# Side-chain choices in a minibinder for 3,4-dihydroxy-2-butanone 4-phosphate synthase

The target is 3,4-dihydroxy-2-butanone 4-phosphate synthase, an enzyme of riboflavin biosynthesis. The binder's site spans several helices and loops, where hydrophobic side chains lie among charged ones.

Target sequence: MVFATIENALKVIASGGMVIVVDDEGRENEGDVVMAAEFATTEALTFMVSRCRGIVCAPMPEPFARRLELPLMVERNTDSMKTAFTVSVDLIAGITTGVSAAERALTLRALAAPETKADSLARPGHIFPLIARQGGVEERAGHTEAAVDLAELAGLSPVGIICEILKDDGSMARRADLEIFARDNGLVIISIADLIAWKARKTLQFQYVRPSLVA

Starting binder, 93 residues: MRYRLDLSSDEDAYEYYTLRRRLGRFLRRREAAGDLAVDPIDAFFVFDFSPDVDVVLDYLIENGAVDPDDVTVDEFYDGLEDGDEEFFDDLLR

The two are predicted to dock like this:
């Protein structure tokens, strides 16, 4: 499998495109499409529903979830990956049932917008916010953290969109399947491991110039 | 310290993300025009290390993206707080 550079993936994210992010084969061994929520469109959500067929989630930093009054979905998380789902939401304004690609795109853009208030959202809904660990992929090497990190590094609102990629038979697409999916849809693939390594190299580049940043 | 943000505070964390997003838009706007002296990704990385507007401004000055004679840190901060595109179009190079 040939991964794109992190720099190329960031340019795609910054322009409103989506990339495939794969986690470690010893973790979930899954690929998600990832993009910035502020760029959500009907077309992007239609692609996710029809071609990816996973669950559409919105990774965000904890302060965003707190400001929007999004409590964790459950008090005790028994998930093996400890994914930090909040209650699900729909935007109230302009929404009927909240399920269509167009309406979920409206909800996603609202989650990324600084103006959105907690009472603008219905609970439950059809978008699933996820709380990212503050330390990002270096703290937790998951798609949740990768999406927030990519949005931040692209200079965007730090709310992402992720959606798992399934095969036609309903099973999870793995590395070989994802290579074909990426080619067929004109998407690039990166790994969370490469993102972690890239961030580590950037840290070393800046240590010489700003020793106080490391302390 | 006046412009150092405490990310354990919800208020400061939200301000940090707001200022970061605005800076990102201004830097990418200048990069698209073909005349920005820094890679915006590197500036974001500096801000990630130190959520301090002084430190980010110093980085931009050291790398030639901002002339130190054209701005004070107070003016730079106020421009970010106001989302002042014209100010940054004139300032960044």

All structures and outcomes here are computed predictions, with no experiment behind them. Substitutions are always in the binder, and the residues they touch belong to the target.

## 1. What do phenylalanine 45 to histidine and aspartate 58 to glutamate do?

Phe45, on the binder's second helix, rests against Leu153, Trp198, Lys202 and Phe206, while Asp58, on the third, grazes Arg210. The pair is predicted to impair binding relative to the start. His45 hydrogen-bonds to Thr203 but loses Leu153, Trp198 and Phe206, and Glu58 only brushes Leu213. Lost hydrophobic packing is a likely cause, though neither substitution is tested alone.

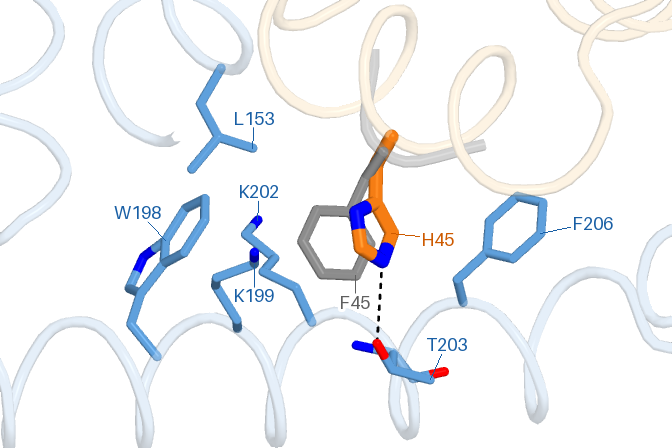
Phenylalanine 45 (gray) to histidine (orange), with target residues including Leu153, Trp198 and Thr203 in blue. These views use one predicted model apiece and draw its polar contacts as dashes; the description keeps to bonds found in a majority of the models.

## 2. How does tyrosine 14 to methionine fare?

Tyr14, on the first helix, touches Phe64, Arg67 and Pro114, hydrogen-bonding to Arg67 and the Pro114 backbone. The substitution is predicted to improve binding and is carried forward. Met14 gives up both hydrogen bonds but keeps those neighbors and adds Pro63. A flexible, nonpolar chain may fit this patch better than a rigid ring.

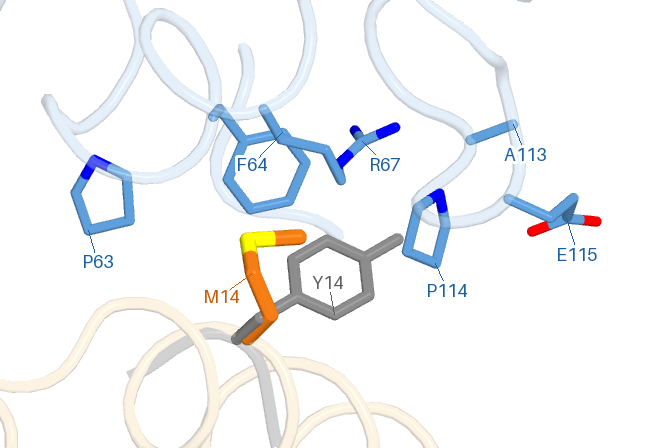
Tyrosine 14 to methionine, beside target Pro63, Phe64, Arg67 and Pro114.

## 3. What follows from tyrosine 17 to leucine?

Tyr17, one turn along, contacts Pro61, Phe64 and Pro158 and hydrogen-bonds to Glu152. Against the best design so far, leucine is predicted to be very harmful. It keeps the nonpolar partners but loses Glu152, and the binder's Met14 leaves Pro114. Tyrosine's reach and hydroxyl may both matter here.

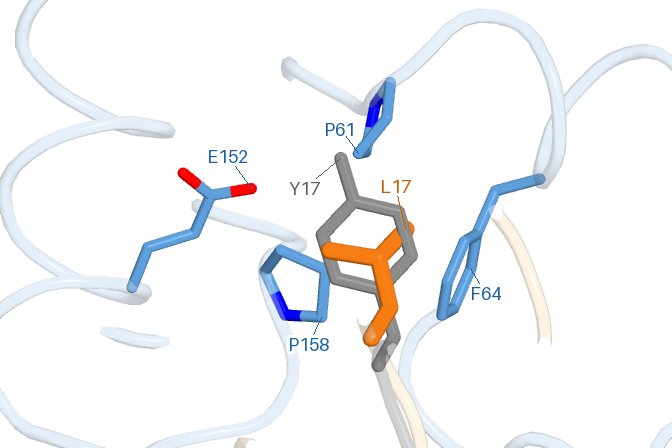
Tyrosine 17 to leucine, among target Pro61, Phe64, Glu152 and Pro158.

## 4. What about arginine 21 to threonine with isoleucine 41 to tryptophan?

Arg21, on the first helix, forms a salt bridge with Glu38 and lies against Leu156 and Ser157. Ile41, on the second, meets Leu10 and Trp198. Together the substitutions are predicted to impair binding severely. Thr21 hydrogen-bonds to the Leu156 backbone, Trp41 keeps isoleucine's partners, and the binder's Phe44 loses Ala154. The missing salt bridge, the added bulk or both could be responsible.

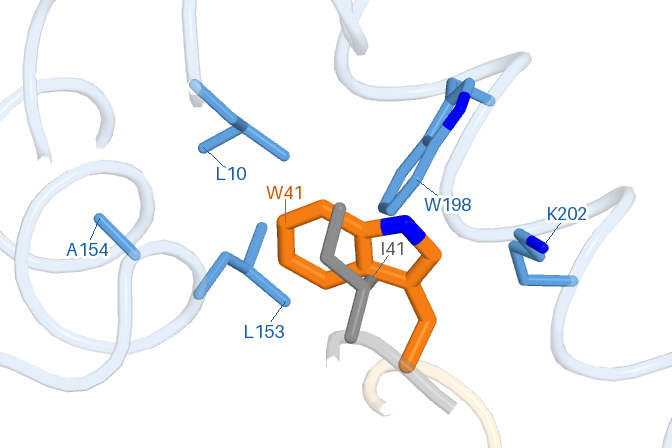
Isoleucine 41 to tryptophan, near target Leu10, Ala154 and Trp198.

## 5. How do aspartate 10 to lysine and phenylalanine 45 to glutamine fare?

Asp10, on the first helix, forms a salt bridge with Arg66, and Phe45 now touches Leu153, Trp198, Lys202 and Thr203. This combination is predicted to be very harmful. Lys10 loses the bridge and sits against the similarly charged Arg67, while Gln45 retains only Lys202. Charge reversal and lost packing may each contribute.

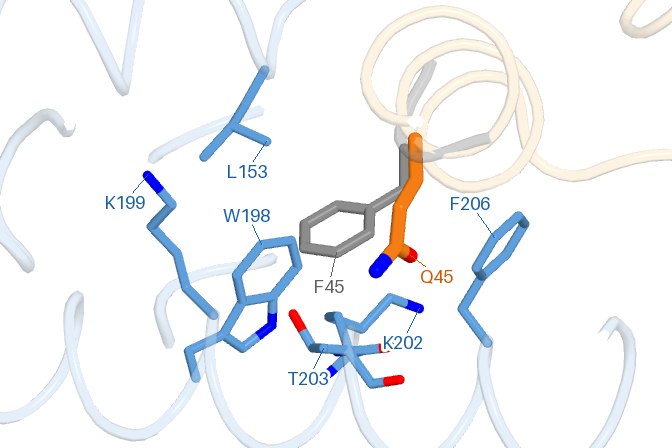
Phenylalanine 45 to glutamine, with target Leu153, Trp198 and Lys202.

## 6. What does isoleucine 41 to leucine do?

The binder's Ile41 leans on Leu10 and Trp198. The substitution is predicted to be harmless but brings no gain, so isoleucine stays. Leu41 keeps only Leu10, suggesting that a similarly sized hydrophobic residue can manage here without Trp198.

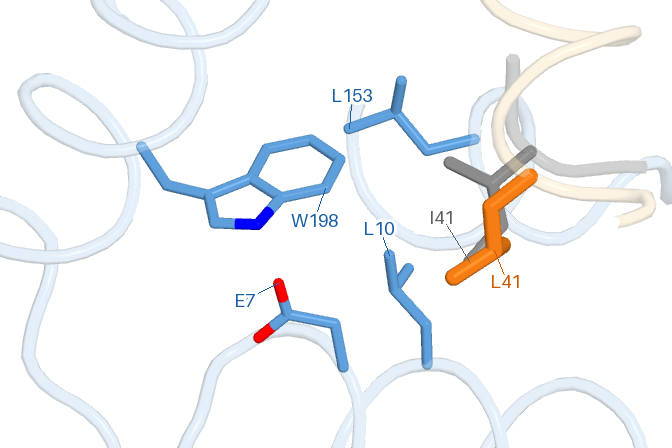
Isoleucine 41 to leucine, near target Glu7, Leu10 and Trp198.

## 7. What comes of valine 46 to arginine with aspartate 48 to asparagine?

On the second helix, Val46 touches Phe206, and Asp48 sits near Glu152, another negative charge. The pair is predicted to leave binding about the same and is not kept. Arg46 still meets Phe206, Asn48 skims Glu152, and the binder's Phe49 gains Gln207. Any relief of repulsion may be small, or offset by the arginine.

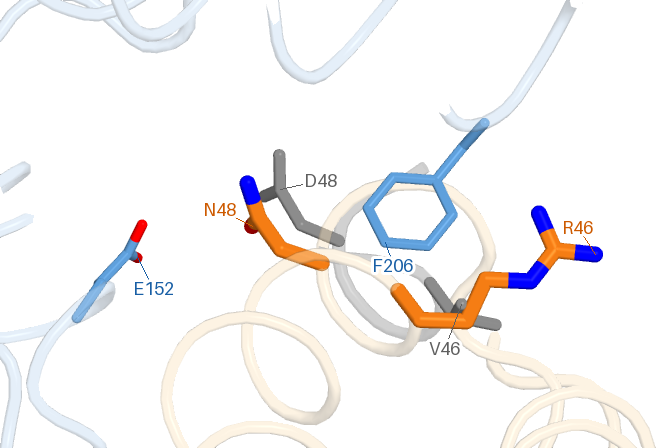
Valine 46 to arginine and aspartate 48 to asparagine, with target Glu152 and Phe206.

## 8. How does arginine 21 to asparagine fare?

The binder's Arg21 pairs with Glu38 and lies along Leu156 and Ser157. Asparagine is predicted to impair binding. It makes only glancing contact with these residues and Gly155, probably because it lacks arginine's length and positive charge.

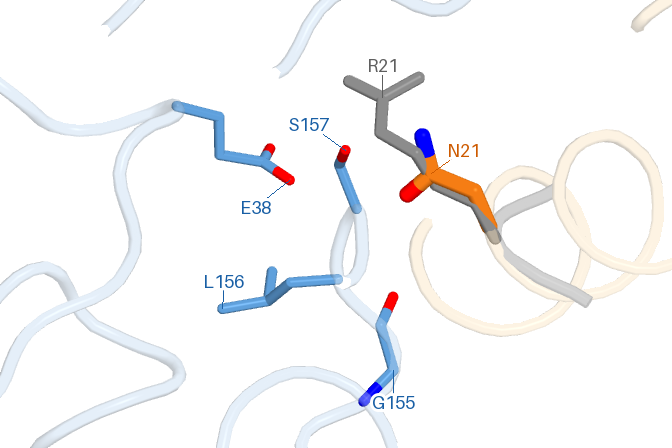
Arginine 21 to asparagine, beside target Glu38, Gly155, Leu156 and Ser157.

## 9. What about arginine 21 to tyrosine with phenylalanine 45 to arginine?

Arg21 supplies the binder's bridge to Glu38, while Phe45 contacts Leu153, Trp198, Lys202 and Thr203. These substitutions are predicted to impair binding greatly. Tyr21 touches Glu38 and Ser157 without a salt bridge, and Arg45 has only a hydrogen bond to Thr203. Each position seems to lose the chemistry its surroundings favor, though their effects cannot be separated.

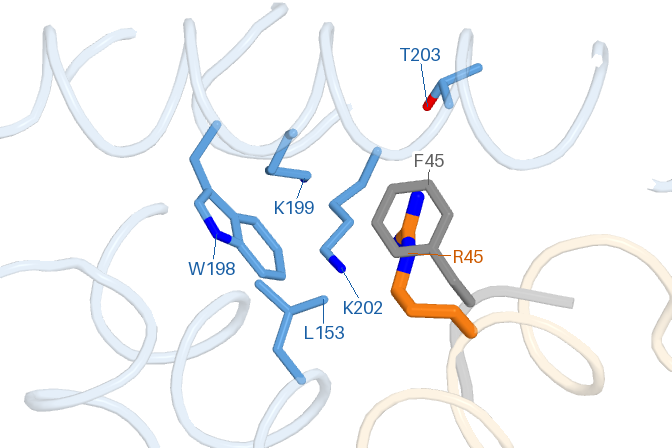
Phenylalanine 45 to arginine, with target Leu153, Trp198 and Thr203.

## 10. What does phenylalanine 44 to isoleucine do?

Phe44, on the second helix, covers Leu153, Ala154 and Gly155. Isoleucine is predicted to be helpful and joins Met14 in the best design so far. It loses Ala154, and Met14 loses Pro114. However, the binder's Arg20 gains a salt bridge with Glu152, its Ile41 reaches Lys11, and its Phe49 reaches Gln207. The smaller side chain may let the helices settle more favorably.

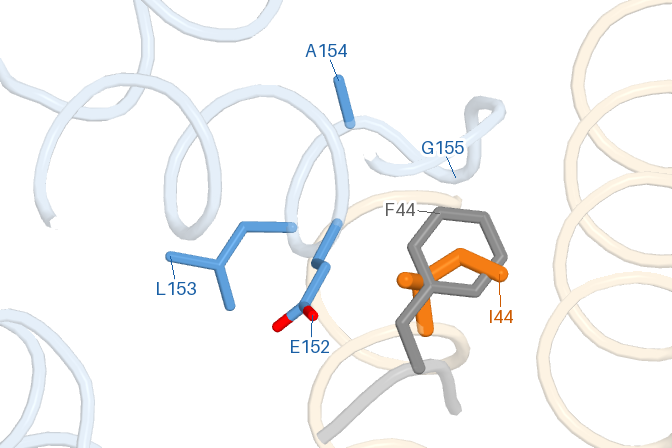
Phenylalanine 44 to isoleucine, against target Leu153, Ala154 and Gly155.

## 11. What follows from phenylalanine 49 to tyrosine?

Phe49, further along the second helix, touches Thr203, Gln207, Leu213 and Val214. The added hydroxyl is predicted to be neutral and is not retained. Tyr49 contacts Thr203 and Phe206 and hydrogen-bonds to Gln207, but leaves Leu213 and Val214. The binder's Arg20 also loses a hydrogen bond to the Glu152 backbone, so gains and losses may cancel.

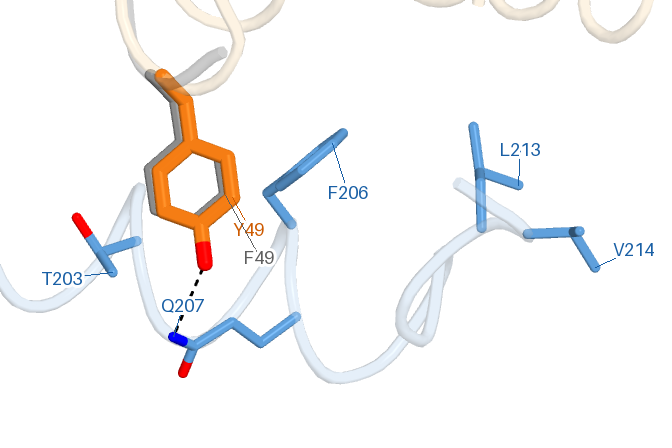
Phenylalanine 49 to tyrosine, among target Thr203, Phe206, Gln207 and Leu213.

## 12. How do valine 46 to isoleucine and tyrosine 59 to glycine fare?

Val46 now touches Phe206 and Leu213, and Tyr59, on the binder's third helix, also meets Phe206. The pair is predicted to be very harmful. Ile46 keeps only Phe206, and Gly59 makes no lasting contact. Glycine removes a ring and may loosen the helix, although a cost from isoleucine cannot be excluded.

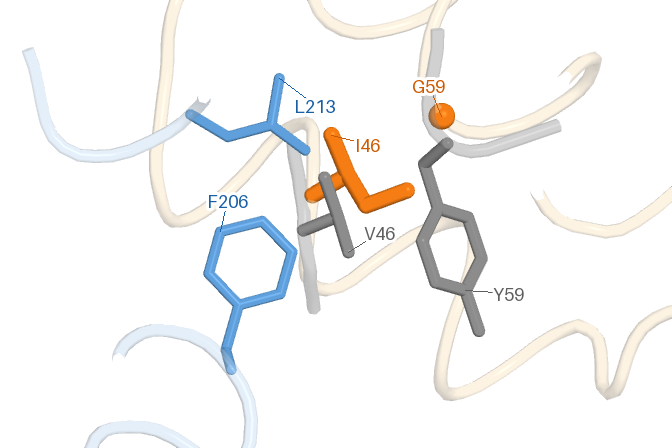
Valine 46 to isoleucine and tyrosine 59 to glycine, with target Phe206 and Leu213.

## 13. What comes of aspartate 48 to valine with phenylalanine 49 to leucine?

The binder's Asp48 still faces the like charge of Glu152, and its Phe49 contacts Thr203, Gln207, Leu213 and Val214. The two substitutions are predicted to improve binding, and both are carried forward. Val48 rests on Glu152, and Leu49 on Thr203 and Phe206. Replacing repulsion with packing may help, but neither substitution can take sole credit. The binder's Tyr17 trades Glu152 for Pro63, so its hydrogen bond appears dispensable in this setting.

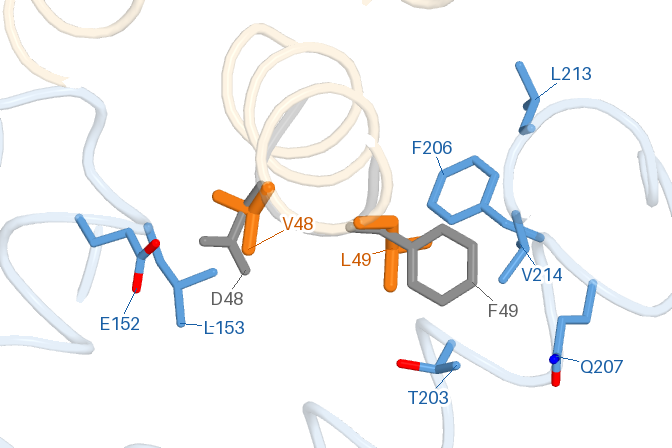
Aspartate 48 to valine and phenylalanine 49 to leucine, with target Glu152, Thr203 and Phe206.

## 14. What does leucine 23 to phenylalanine do?

Leu23, on the first helix, has no persistent contact with the target. Phenylalanine is predicted to make little difference and is not kept. The binder's Val48 gains Leu153, but Phe23 itself stays off the interface, which probably explains the tolerance.

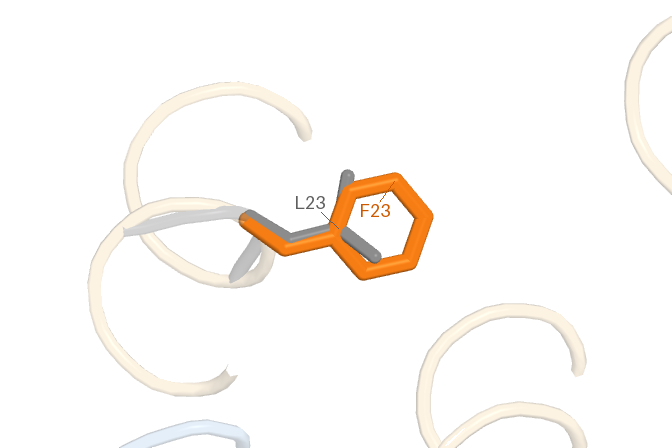
Leucine 23 to phenylalanine, with no target residue close enough to show.

## 15. What about aspartate 10 to glutamate with phenylalanine 45 to glutamine?

The binder's Asp10 touches Pro63 and pairs with Arg66, while its Phe45 nestles among Leu153, Trp198, Lys199, Lys202, Thr203 and Phe206. The combination is predicted to impair binding severely. Glu10 preserves the salt bridge, but Gln45 keeps only Lys202, and the binder's Asp42 and Tyr59 both lose Phe206. Removal of the ring is the likelier cause, though it is not isolated.

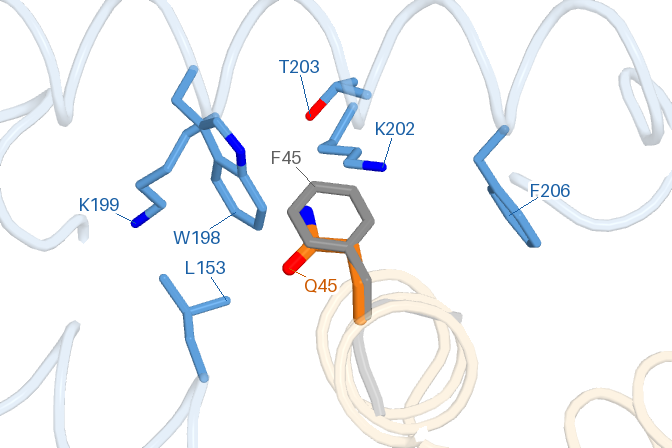
Phenylalanine 45 to glutamine, among target Leu153, Trp198, Lys202 and Phe206.

## Which design ranks highest?

The design from trial 13 ranks highest, combining tyrosine 14 to methionine, phenylalanine 44 to isoleucine, aspartate 48 to valine and phenylalanine 49 to leucine. It is predicted to bind far better than the start, with a confidently modelled interface.

Final sequence: MRYRLDLSSDEDAMEYYTLRRRLGRFLRRREAAGDLAVDPIDAIFVFVLSPDVDVVLDYLIENGAVDPDDVTVDEFYDGLEDGDEEFFDDLLR

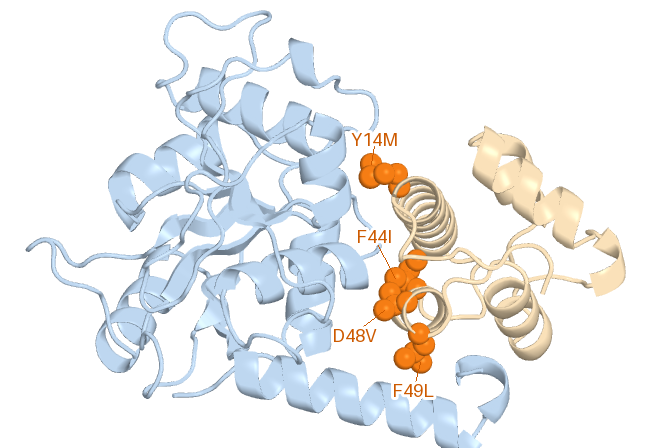
The final complex, with the target pale blue, the binder pale orange and the side chains that differ from the start as orange spheres.

## What does this target want from a binder?

The predictions favor a hydrophobic face on the binder's second helix, centered on Phe45 against target Leu153, Trp198 and Phe206. Every polar replacement there fares worse, though always alongside another substitution. Around it they favor moderately sized aliphatic residues: isoleucine or leucine at 41, isoleucine at 44, and Val48 together with Leu49.

On the first helix, they favor methionine at 14 and tyrosine at 17 against the patch around target Phe64, and a long, positive Arg21 reaching target Glu38. The best design also has salt bridges from binder Asp10, Arg20, Asp42 and Glu62 to target Arg66, Glu152, Lys202 and Arg210, respectively.

The predictions argue against shortening the side chains at 17 or 21. Less certainly, because the evidence comes from pairs, they also disfavor lysine at 10, tryptophan at 41, glycine at 59 and polar side chains at 45.